Target: Asp23/Gls24 family envelope stress response protein, from Corynebacterium falsenii.

Target sequence: MTNPTRTGADAISAASLVKLVESIPGVAGMEAGVVSTLRAIDARIRRRNGDQRARYGLVIDHEQHLVTVEVSLNHGTRVLTVVEKIQHAIKDALRDALSDAATDYTVLVRVQSMS

Starting binder sequence: MSEFEKKIKEKADKQLAEMQKEDPSASITVSFSEEGGEELVAIEVKRANGDTFLLGPLSDEDEALEFLDV

In silico complex, binder last:
């Protein structure tokens, strides 16, 4: 029986989350960067997914319930405010797409630069 | 401690105090390192719910201070 149109990775995509994040005021852009002291986590996520999602700077790890997002923010933004909006938007989108998943996702936002 | 480190730590302390008004368990970790004779900073901000945002490592003082600007 197949009730949802798509579940897990197919029900929500990194590309759709990228578009969501790019729409948030204060976000200058998203681009995959190699700027992380958390290299072990970042490299593991990229290898597991092995697709264009890592290129856009957003990776969804449904097994660890973790989303890693790399963004550039505009100068003059209130970083805490913008990051909170990013994190809430991602969590809301995941909750809507994964309605039978009760576990909250953790969202890690890497700020590549303030442009 | 260098002027670079002092400015960033002072700003981080102020941002942490502001965050703790709403999230008493929030933390900010500031790490300094050196690569090729250049001092770098990495900043990790963590909320009680595990949500995290971070910058660096980088050497741009103004960018680090702007990241910490509440």
């Amino acid at each position: 029986m197949t009730n949802p149109t798509r579940t897990g990775a197919d029900a929500i995509s990194a590309a759709s989350l990228v578009k969501l994040v790019e729409s948030i005021p204060g976000v200058a852009g998203m681009e995959a960067g190699v700027v992380s002291t958390l290299r072990a986590i970042d490299a593991r996520i990229r290898r597991r997914n092995g697709d264009q999602r890592a290129r856009y700077g957003l990776v969804i790890d449904h097994e660890q319930h973790l989303v890693t997002v790399e963004v550039s923010l505009n100068h003059g933004t209130r970083v805490l405010t913008v990051v909170e909006k990013i994190q809430h938007a991602i969590k809301d989108a995941l909750r809507d797409a994964l309605s039978d998943a009760a576990t909250d996702y953790t969202v890690l936002v890497r700020v590549q630069s303030m442009s | 401690m260098s002027e670079f480190e002092k400015k960033i730590k002072e700003k981080a302390d102020k941002q942490l105090a502001e965050m703790q008004k709403e999230d008493p368990s929030a933390s900010i970790t500031v790490s300094f390192s050196e690569e090729g004779g250049e001092e770098l900073v990495a900043i990790e901000v963590k909320r009680a719910n595990g949500d995290t945002f971070l910058l660096g490592p980088l050497s741009d003082e103004d960018e680090a201070l702007e990241f910490l600007d509440v």

Every structure and every effect on binding below is computed from modelled interfaces; nothing was measured.

## Variant 1: F53M, E61L

Problem. In the starting binder, F53 in strand 3 becomes methionine and E61 in helix 2 becomes leucine. Does the pair improve predicted binding?

Solution. Yes, this variant is a better predicted binder, and both replacements are carried forward. F53 packs against the target's V79, L80, V83 and V109. M53 keeps only L80 and V83, while residue 61 has no steady target contact before or after. The contacts listed shrink rather than grow, so they don't explain the gain, and the two replacements are not separated.

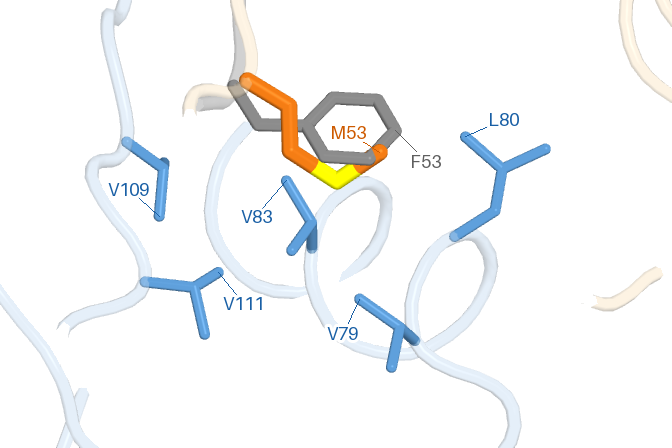
F53M in close-up, old side chain gray, new one orange, with the target's V79, L80, V83, V109 and V111 in blue. Throughout, dashed lines are the polar contacts of just the one model drawn; only those that persist from model to model count as bonds in the text.

## Variant 2: R47Y, T52V

Problem. R47 in strand 2 becomes tyrosine and T52 in strand 3 becomes valine. How does this compare with the incumbent?

Solution. It ranks worse in predicted binding, so the incumbent stays. R47 forms a salt bridge with the target's E84; Y47 packs on E84 and hydrogen-bonds to it instead. V52 keeps all of T52's contacts: backbone hydrogen bonds to Q87, V107 and V109, and packing on L108. The likelier cost is therefore at 47, where a neutral ring replaces a positive charge facing a negative one.

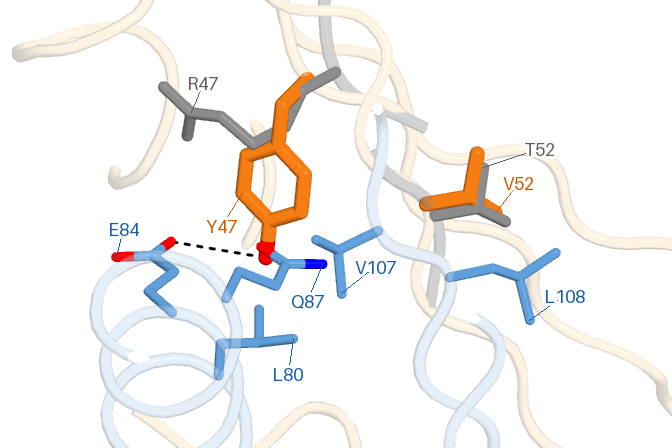
R47Y and T52V, with the target's L80, E84, Q87, V107 and L108.

## Variant 3: D51I, F67D

Problem. D51 in strand 3 becomes isoleucine, and F67 in helix 2 becomes aspartate. What happens to predicted affinity?

Solution. Predicted affinity decreases sharply, and the incumbent is kept. D51 packs on the target's Q87, forms a salt bridge with K91, and reaches the backbone of V107 with its side chain. I51 instead packs on T106 and L108 and takes up backbone hydrogen bonds with Q87, V107 and V109, while T52 gives up its own to Q87 and V107. The whole binder shifts. At 67, packing on V79 and V111 is lost; a charge probably suits that nonpolar spot badly, though the two effects can't be untangled.

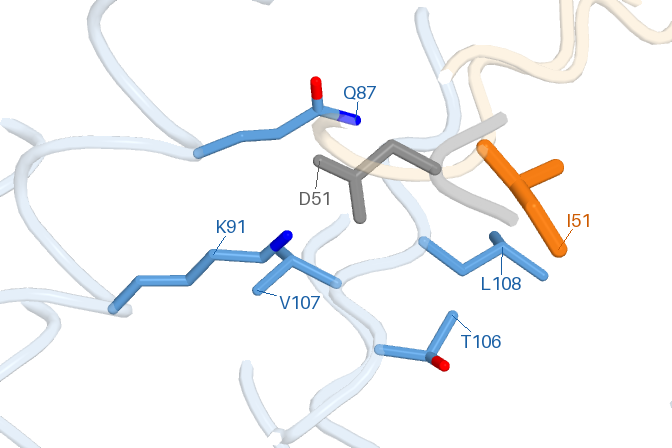
D51I, with the target's Q87, K91, T106, V107 and L108.

## Variant 4: N49Q, D51Y, F67Y

Problem. N49, in a loop, becomes glutamine; D51 and F67 both become tyrosine. Is the result better than the incumbent?

Solution. No, it is a far poorer predicted binder, and nothing is carried forward. In the incumbent, N49 only comes near the target's K91 and T106, D51 pairs with K91, and F67 packs on V79 and V111. For this variant the model settles on no reliable complex, so there are no new contacts to read. The cause stays open among the three replacements.

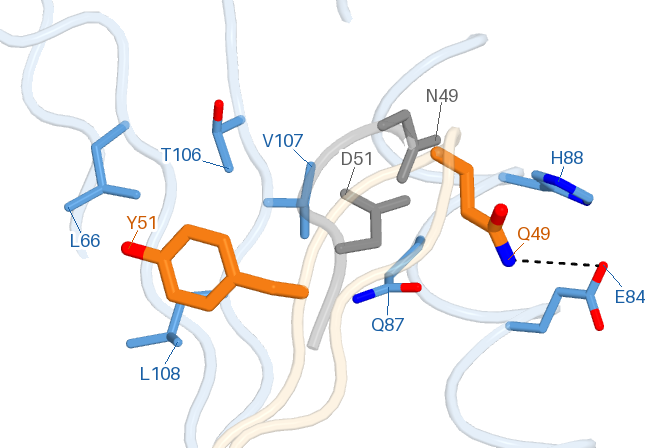
N49Q and D51Y, with target residues including E84, Q87, H88, T106, V107 and L108.

## Variant 5: D51E, L54I, F67W

Problem. D51 becomes glutamate, L54 in strand 3 becomes isoleucine, and F67 becomes tryptophan. Does predicted binding rise or fall?

Solution. It falls a long way, and the incumbent stands. E51 still packs on the target's Q87 but loses the salt bridge with K91 and the hydrogen bond to V107's backbone. I54 keeps L54's packing on L108 and R110 and its backbone pairing with V109 and V111, and adds I41. W67 holds V79 and V111 and spreads onto S113 and M114. Meanwhile, E63 stops packing on M114, and E66 loses its hydrogen bonds to H75 and the backbone of G76. The bulk of tryptophan may be crowding these neighbors in helix 2.

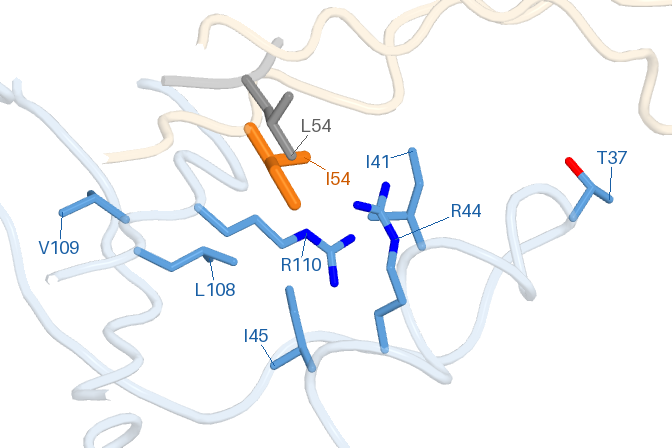
L54I, with target residues including I41, L108, V109 and R110.

## Variant 6: Q15F, T52I, F67M

Problem. Q15 in helix 1 becomes phenylalanine, T52 becomes isoleucine, and F67 becomes methionine. How does the trio fare?

Solution. It ranks better in predicted binding and becomes the incumbent, with all three replacements kept. Q15 only comes near the target's L80, whereas F15 packs on it, as E18 now does too. I52 retains T52's backbone bonds and its packing on L108. M67 gives up V79, keeps V111 and gains S113 and M114. Binder residue G56 also pairs with V111 through its backbone. A larger nonpolar side chain at 15 plausibly helps cover L80, but the gain belongs to the set.

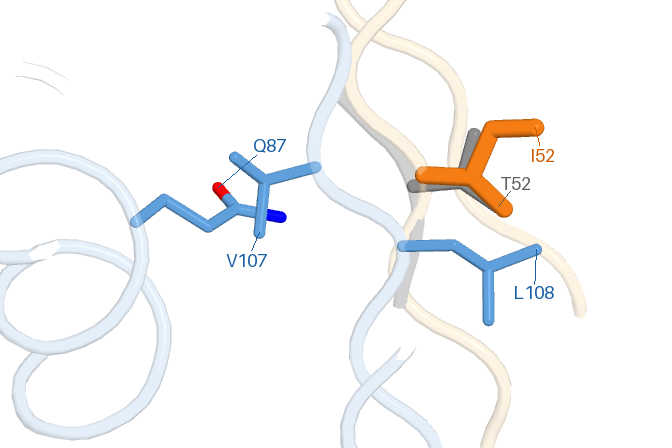
T52I, with the target's Q87, V107 and L108.

## Variant 7: D51L, M53R

Problem. In strand 3, D51 becomes leucine and M53 becomes arginine. Is this an improvement?

Solution. Far from it: predicted affinity decreases greatly, and both replacements are dropped. Before the change, D51 pairs with the target's K91 and M53 packs on L80 and V83. Afterward the prediction gives no trustworthy placement of the binder. One likely reason is that arginine brings a positive charge to a nonpolar patch, though D51L may contribute.

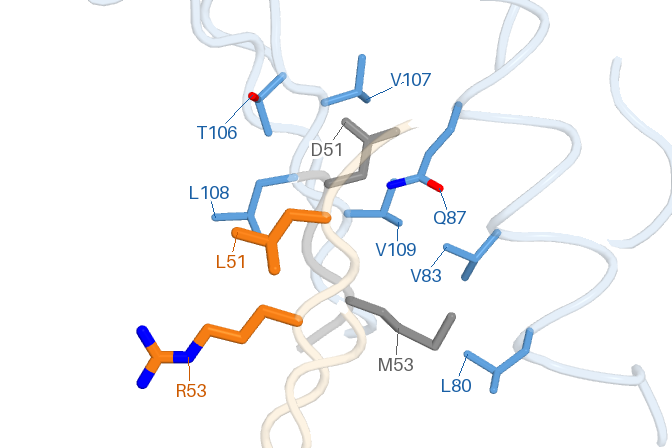
D51L and M53R, with target residues including L80, V83, Q87, V107 and L108.

## Variant 8: E18Y, D51V, L55M

Problem. E18 in helix 1 becomes tyrosine, D51 becomes valine, and L55 in strand 3 becomes methionine. Where does the variant rank?

Solution. It ranks far worse in predicted binding, leaving the incumbent in place. Y18 packs on the target's L80 just as E18 does. V51 exchanges the K91 salt bridge for packing on L108 and backbone bonds to Q87, V107 and V109. I52 loses its packing on L108 and its backbone bonds to Q87 and V107, and the binder moves. M55 merely comes close to V111, on which L55 packs. A nonpolar residue at 51 may be competing with I52 for L108.

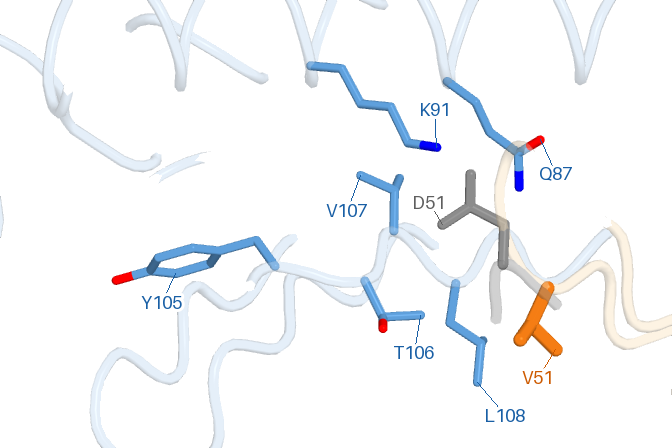
D51V, with the target's Q87, K91, Y105, T106, V107 and L108.

## Variant 9: M19P, A42M, E63N

Problem. M19 in helix 1 becomes proline, A42 in strand 2 becomes methionine, and E63 in helix 2 becomes asparagine. What is the predicted effect?

Solution. This is a much poorer predicted binder, and the incumbent remains. P19 still packs on the target's L80, and residue 42 has no steady contact either way. N63 keeps the side-chain hydrogen bond to M114's backbone but loses packing on S113 and M114, perhaps because asparagine is shorter. The binder also shifts, and D51 loses its salt bridge with K91. The contacts don't show which replacement causes the shift.

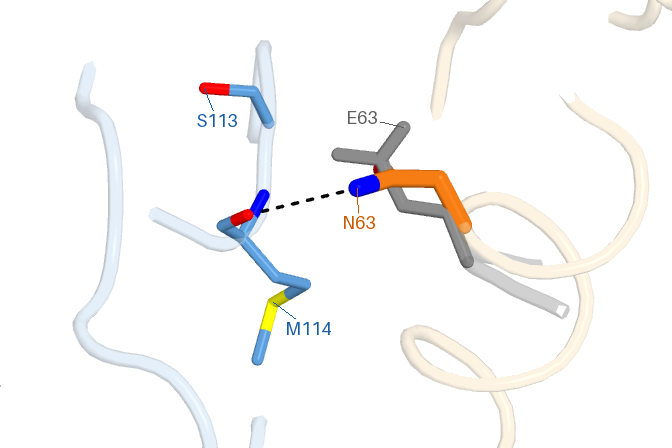
E63N, with the target's S113 and M114.

## Variant 10: I52V, L54T, G56F

Problem. I52 becomes valine, L54 becomes threonine, and G56, in the loop after strand 3, becomes phenylalanine. Better or worse?

Solution. Predicted affinity decreases, and the incumbent is retained. V52 reproduces I52's contacts. T54 keeps the backbone pairing with the target's V109 and V111 but no longer packs on R110, which fits its smaller, more polar side chain. F56 keeps its backbone pairing with V111 but loses the one to R110, and R47 loses its salt bridge with E84. The loss can't be pinned on a single replacement.

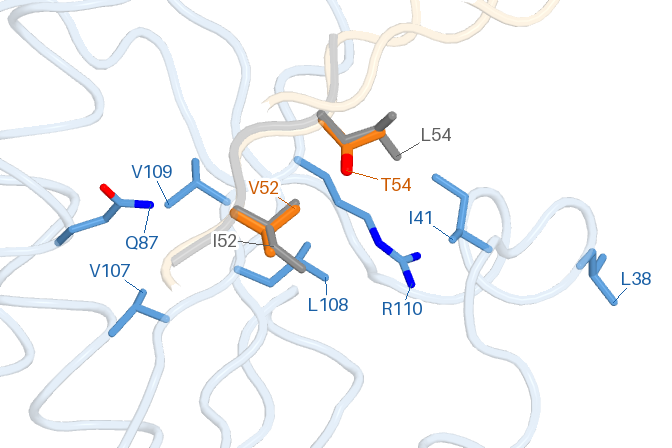
I52V and L54T, with target residues including I41, Q87, V107, L108, V109 and R110.

## Variant 11: M53R, L54A, M67K

Problem. M53 becomes arginine, L54 becomes alanine, and M67 becomes lysine. Can the interface absorb all three?

Solution. Apparently not: the variant ranks far worse in predicted binding and is set aside. The incumbent's M53 packs on the target's L80 and V83, L54 on R110, and M67 on V111, S113 and M114. With the replacements, no dependable complex is predicted. Two positive charges now stand where nonpolar side chains were packed, a plausible reason, although L54A is not tested apart from them.

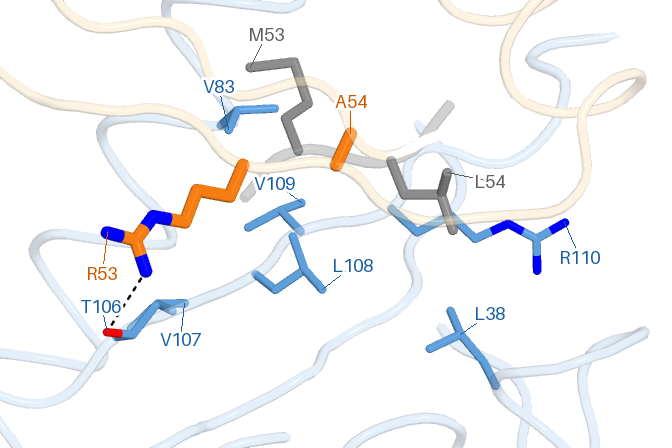
M53R and L54A, with target residues including V83, V107, L108, V109 and R110.

## Variant 12: D51E, L54D

Problem. D51 becomes glutamate and L54 becomes aspartate. Does predicted binding change?

Solution. Hardly at all; the variant is on a par with the incumbent, which stays. E51 keeps its packing on the target's Q87 but loses the salt bridge with K91 and the hydrogen bond to V107's backbone. D54 keeps L54's contacts and adds a salt bridge with R110. E18 and M53 both stop packing on L80. The new charge pair may offset what is lost elsewhere.

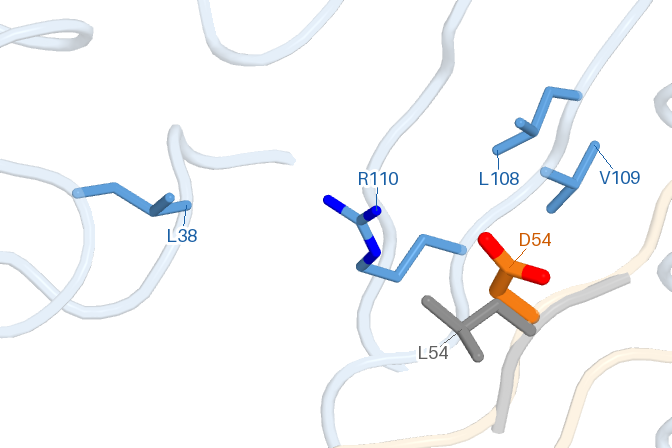
L54D, with the target's L38, L108, V109 and R110.

## Variant 13: M19V, A42E, L54I

Problem. M19 becomes valine, A42 becomes glutamate, and L54 becomes isoleucine. How does it compare?

Solution. It is a better predicted binder and becomes the incumbent, so all three replacements go forward. V19 packs on the target's L80, as M19 does. E42 forms a salt bridge with R110, where A42 has no steady contact. I54 preserves the backbone pairing with V109 and V111 and extends packing from R110 to I41 and L108. Added charge pairing and nonpolar contact are a reasonable explanation, with the credit shared.

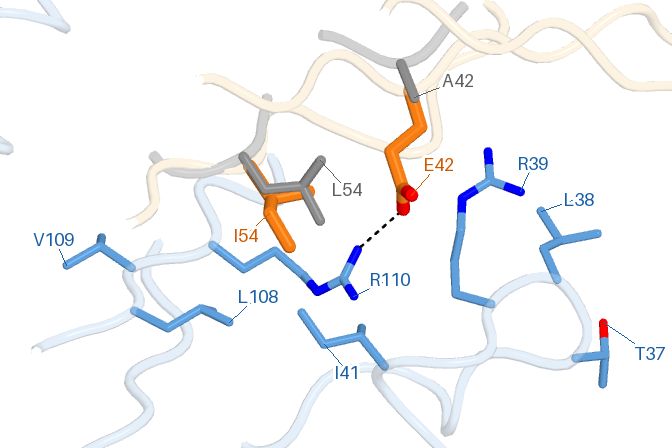
A42E and L54I, with target residues including I41, L108, V109 and R110.

## Variant 14: S31R, D51S, L58V

Problem. S31 in strand 1 becomes arginine, D51 becomes serine, and L58, in a loop, becomes valine. What follows?

Solution. Predicted binding is essentially unchanged, and the incumbent is kept. S51 sits near the target's Q87, K91 and V107 but has lost the salt bridge and the firm contacts of D51. Residue 31 has no steady contact in either version, and residue 58 stays only near Q112. I52 additionally packs on T106. The contacts alone don't explain why losing the K91 salt bridge costs so little here.

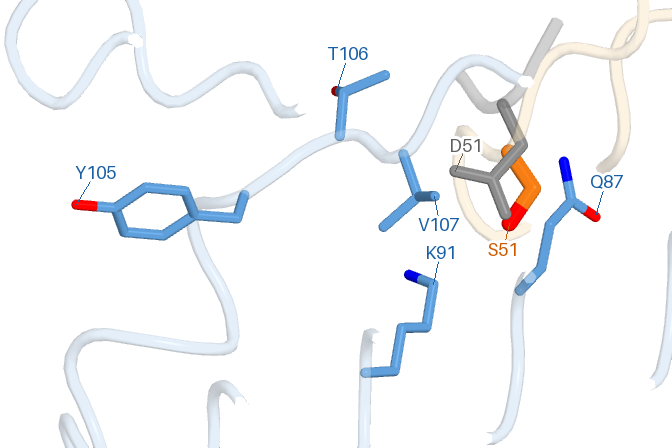
D51S, with the target's Q87, K91, Y105, T106 and V107.

## Variant 15: E35D, D51F, I52K

Problem. E35 in strand 1 becomes aspartate, D51 becomes phenylalanine, and I52 becomes lysine. Does the incumbent hold its place?

Solution. It does, because the variant is no more than its equal in predicted binding. D35 loses E35's hydrogen bond to the target's T37. F51 replaces the salt bridge with packing on Q87, K91 and V107. K52 keeps I52's backbone bonds and its packing on L108. The broad ring at 51 may make up for the lost charge pair.

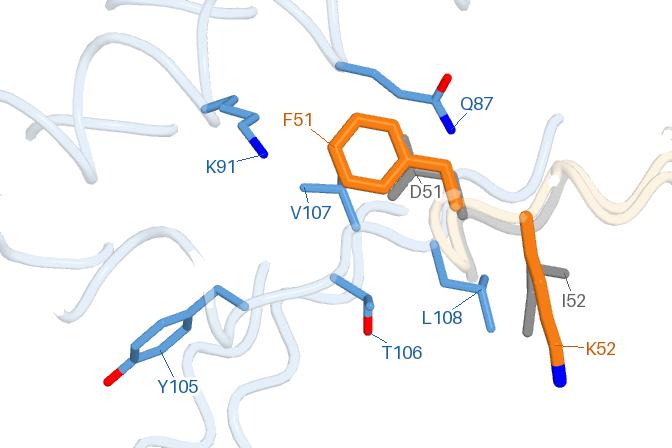
D51F and I52K, with target residues including Q87, K91, T106, V107 and L108.

## Variant 16: E42Q, N49Y, I54R

Problem. E42 becomes glutamine, N49 becomes tyrosine, and I54 becomes arginine. Is predicted affinity higher or lower?

Solution. Much lower, so the incumbent carries on. Q42 loses the salt bridge with the target's R110. Y49 gains packing on Q87, H88 and K91 and a hydrogen bond to H88. R54, however, loses I54's packing on I41, L108 and R110 and its backbone pairing with V109 and V111. The binder shifts, and D51 gives up its salt bridge with K91. Like charges at binder R54 and target R110 probably work against the original fit.

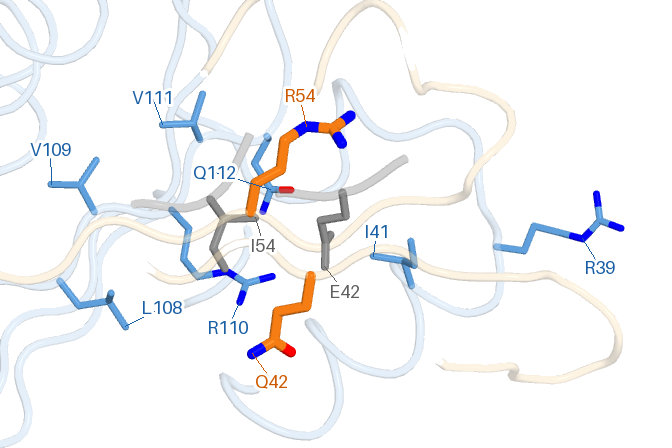
E42Q and I54R, with target residues including I41, L108, V109, R110 and V111.

## Variant 17: I54P, E66Y, M67D

Problem. I54 becomes proline; in helix 2, E66 becomes tyrosine and M67 becomes aspartate. What does the prediction say?

Solution. It ranks this variant far below the incumbent, which is unchanged. I54 pairs along the target strand, E66 hydrogen-bonds to H75 and to G76's backbone, and M67 packs on V111, S113 and M114. Once all three are replaced, the modelled complex is too uncertain to interpret. A charge in place of M67's nonpolar side chain is one likely problem, but not the only candidate.

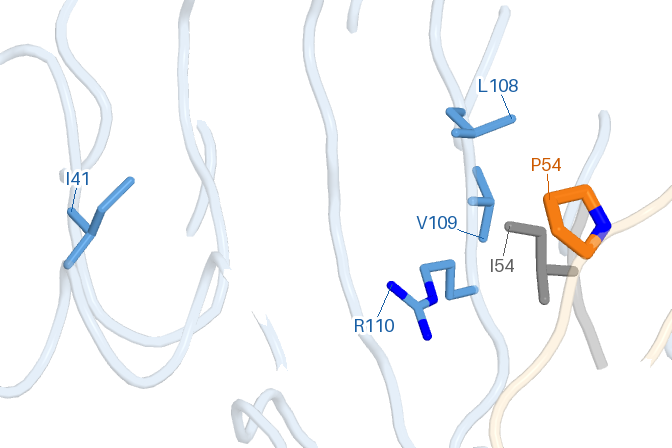
I54P, with the target's I41, L108, V109 and R110.

## Variant 18: L40I, E42A, I54L

Problem. L40 in strand 2 becomes isoleucine, E42 becomes alanine, and I54 becomes leucine. Does this matter?

Solution. Not noticeably: the variant matches the incumbent in predicted binding and does not displace it. A42 lacks the salt bridge with the target's R110. L54 keeps the backbone pairing with V109 and V111 and packing on R110, but not on I41 or L108. I40 comes near T37 without firm contact. The added contacts of E42 and I54 therefore look less decisive than they first appear, unless L40I compensates.

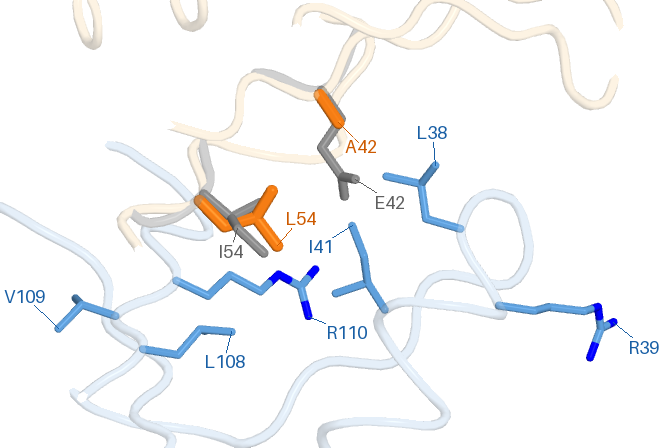
E42A and I54L, with target residues including I41, L108, V109 and R110.

## Variant 19: V19I, S31G, E63K

Problem. V19 becomes isoleucine, S31 becomes glycine, and E63 becomes lysine. Is there a new incumbent?

Solution. No, predicted binding stays about level. I19 packs on the target's L80 as V19 does, and G31 only approaches L38. K63 loses E63's packing on S113 and M114 and its hydrogen bond to M114's backbone. At the same time, binder E22 no longer sits close to the like-charged E84. Relief of that repulsion may balance the loss at 63.

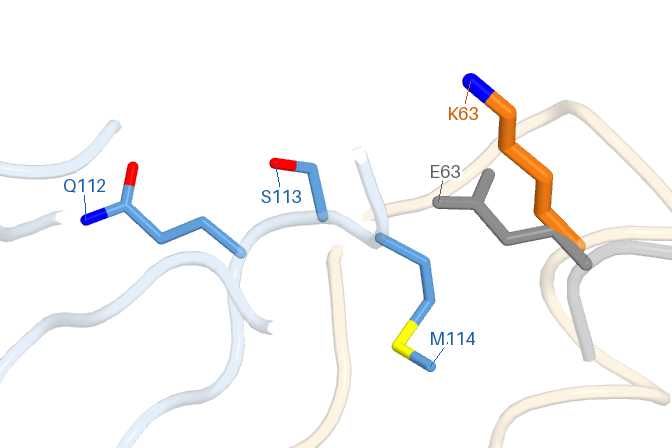
E63K, with the target's Q112, S113 and M114.

## The final design

The best design is the incumbent from variant 13. It carries Q15F, M19V, A42E, T52I, F53M, L54I, E61L and F67M, and is a far better predicted binder than the start.

Final binder sequence: MSEFEKKIKEKADKFLAEVQKEDPSASITVSFSEEGGEELVEIEVKRANGDIMILGPLSDLDEALEMLDV

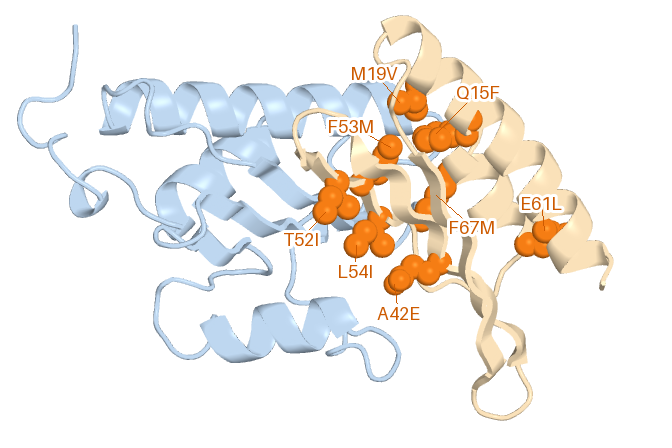
The whole final complex, target pale blue and binder pale orange, with side chains that differ from the start as orange spheres.

## What this target wants from a binder

The predictions favor a binder whose third strand pairs with the target's V107 to V111 while its helices cover L80 and the V111 to M114 stretch. Position 53 faces L80 and V83 and favors a nonpolar side chain; methionine does well, and both variants with arginine there fail badly. Position 54 suits isoleucine or leucine. Aspartate is tolerated beside R110, while threonine, alanine, arginine and proline appear only in poorer variants, always with other changes.

Position 52 depends largely on backbone bonds: isoleucine is in the best design, and lysine holds level. Position 51 is subtler. Aspartate's salt bridge with K91 is useful but not clearly essential, since variants with glutamate, serine or phenylalanine can hold level. Isoleucine and valine there both accompany a shifted binder, so they are best avoided.

In the helices, a nonpolar residue at 19 and phenylalanine at 15 cover L80. Position 67 favors methionine; aspartate, lysine, tyrosine and tryptophan all occur in far poorer variants, and the charged ones are the easiest to fault. Arginine at 47 is worth keeping opposite E84. Glutamate at 42 can pair with R110, but its benefit is unproven, as is the need for glutamate at 63. Most of these lessons come from combined replacements, so each is a lead to test singly.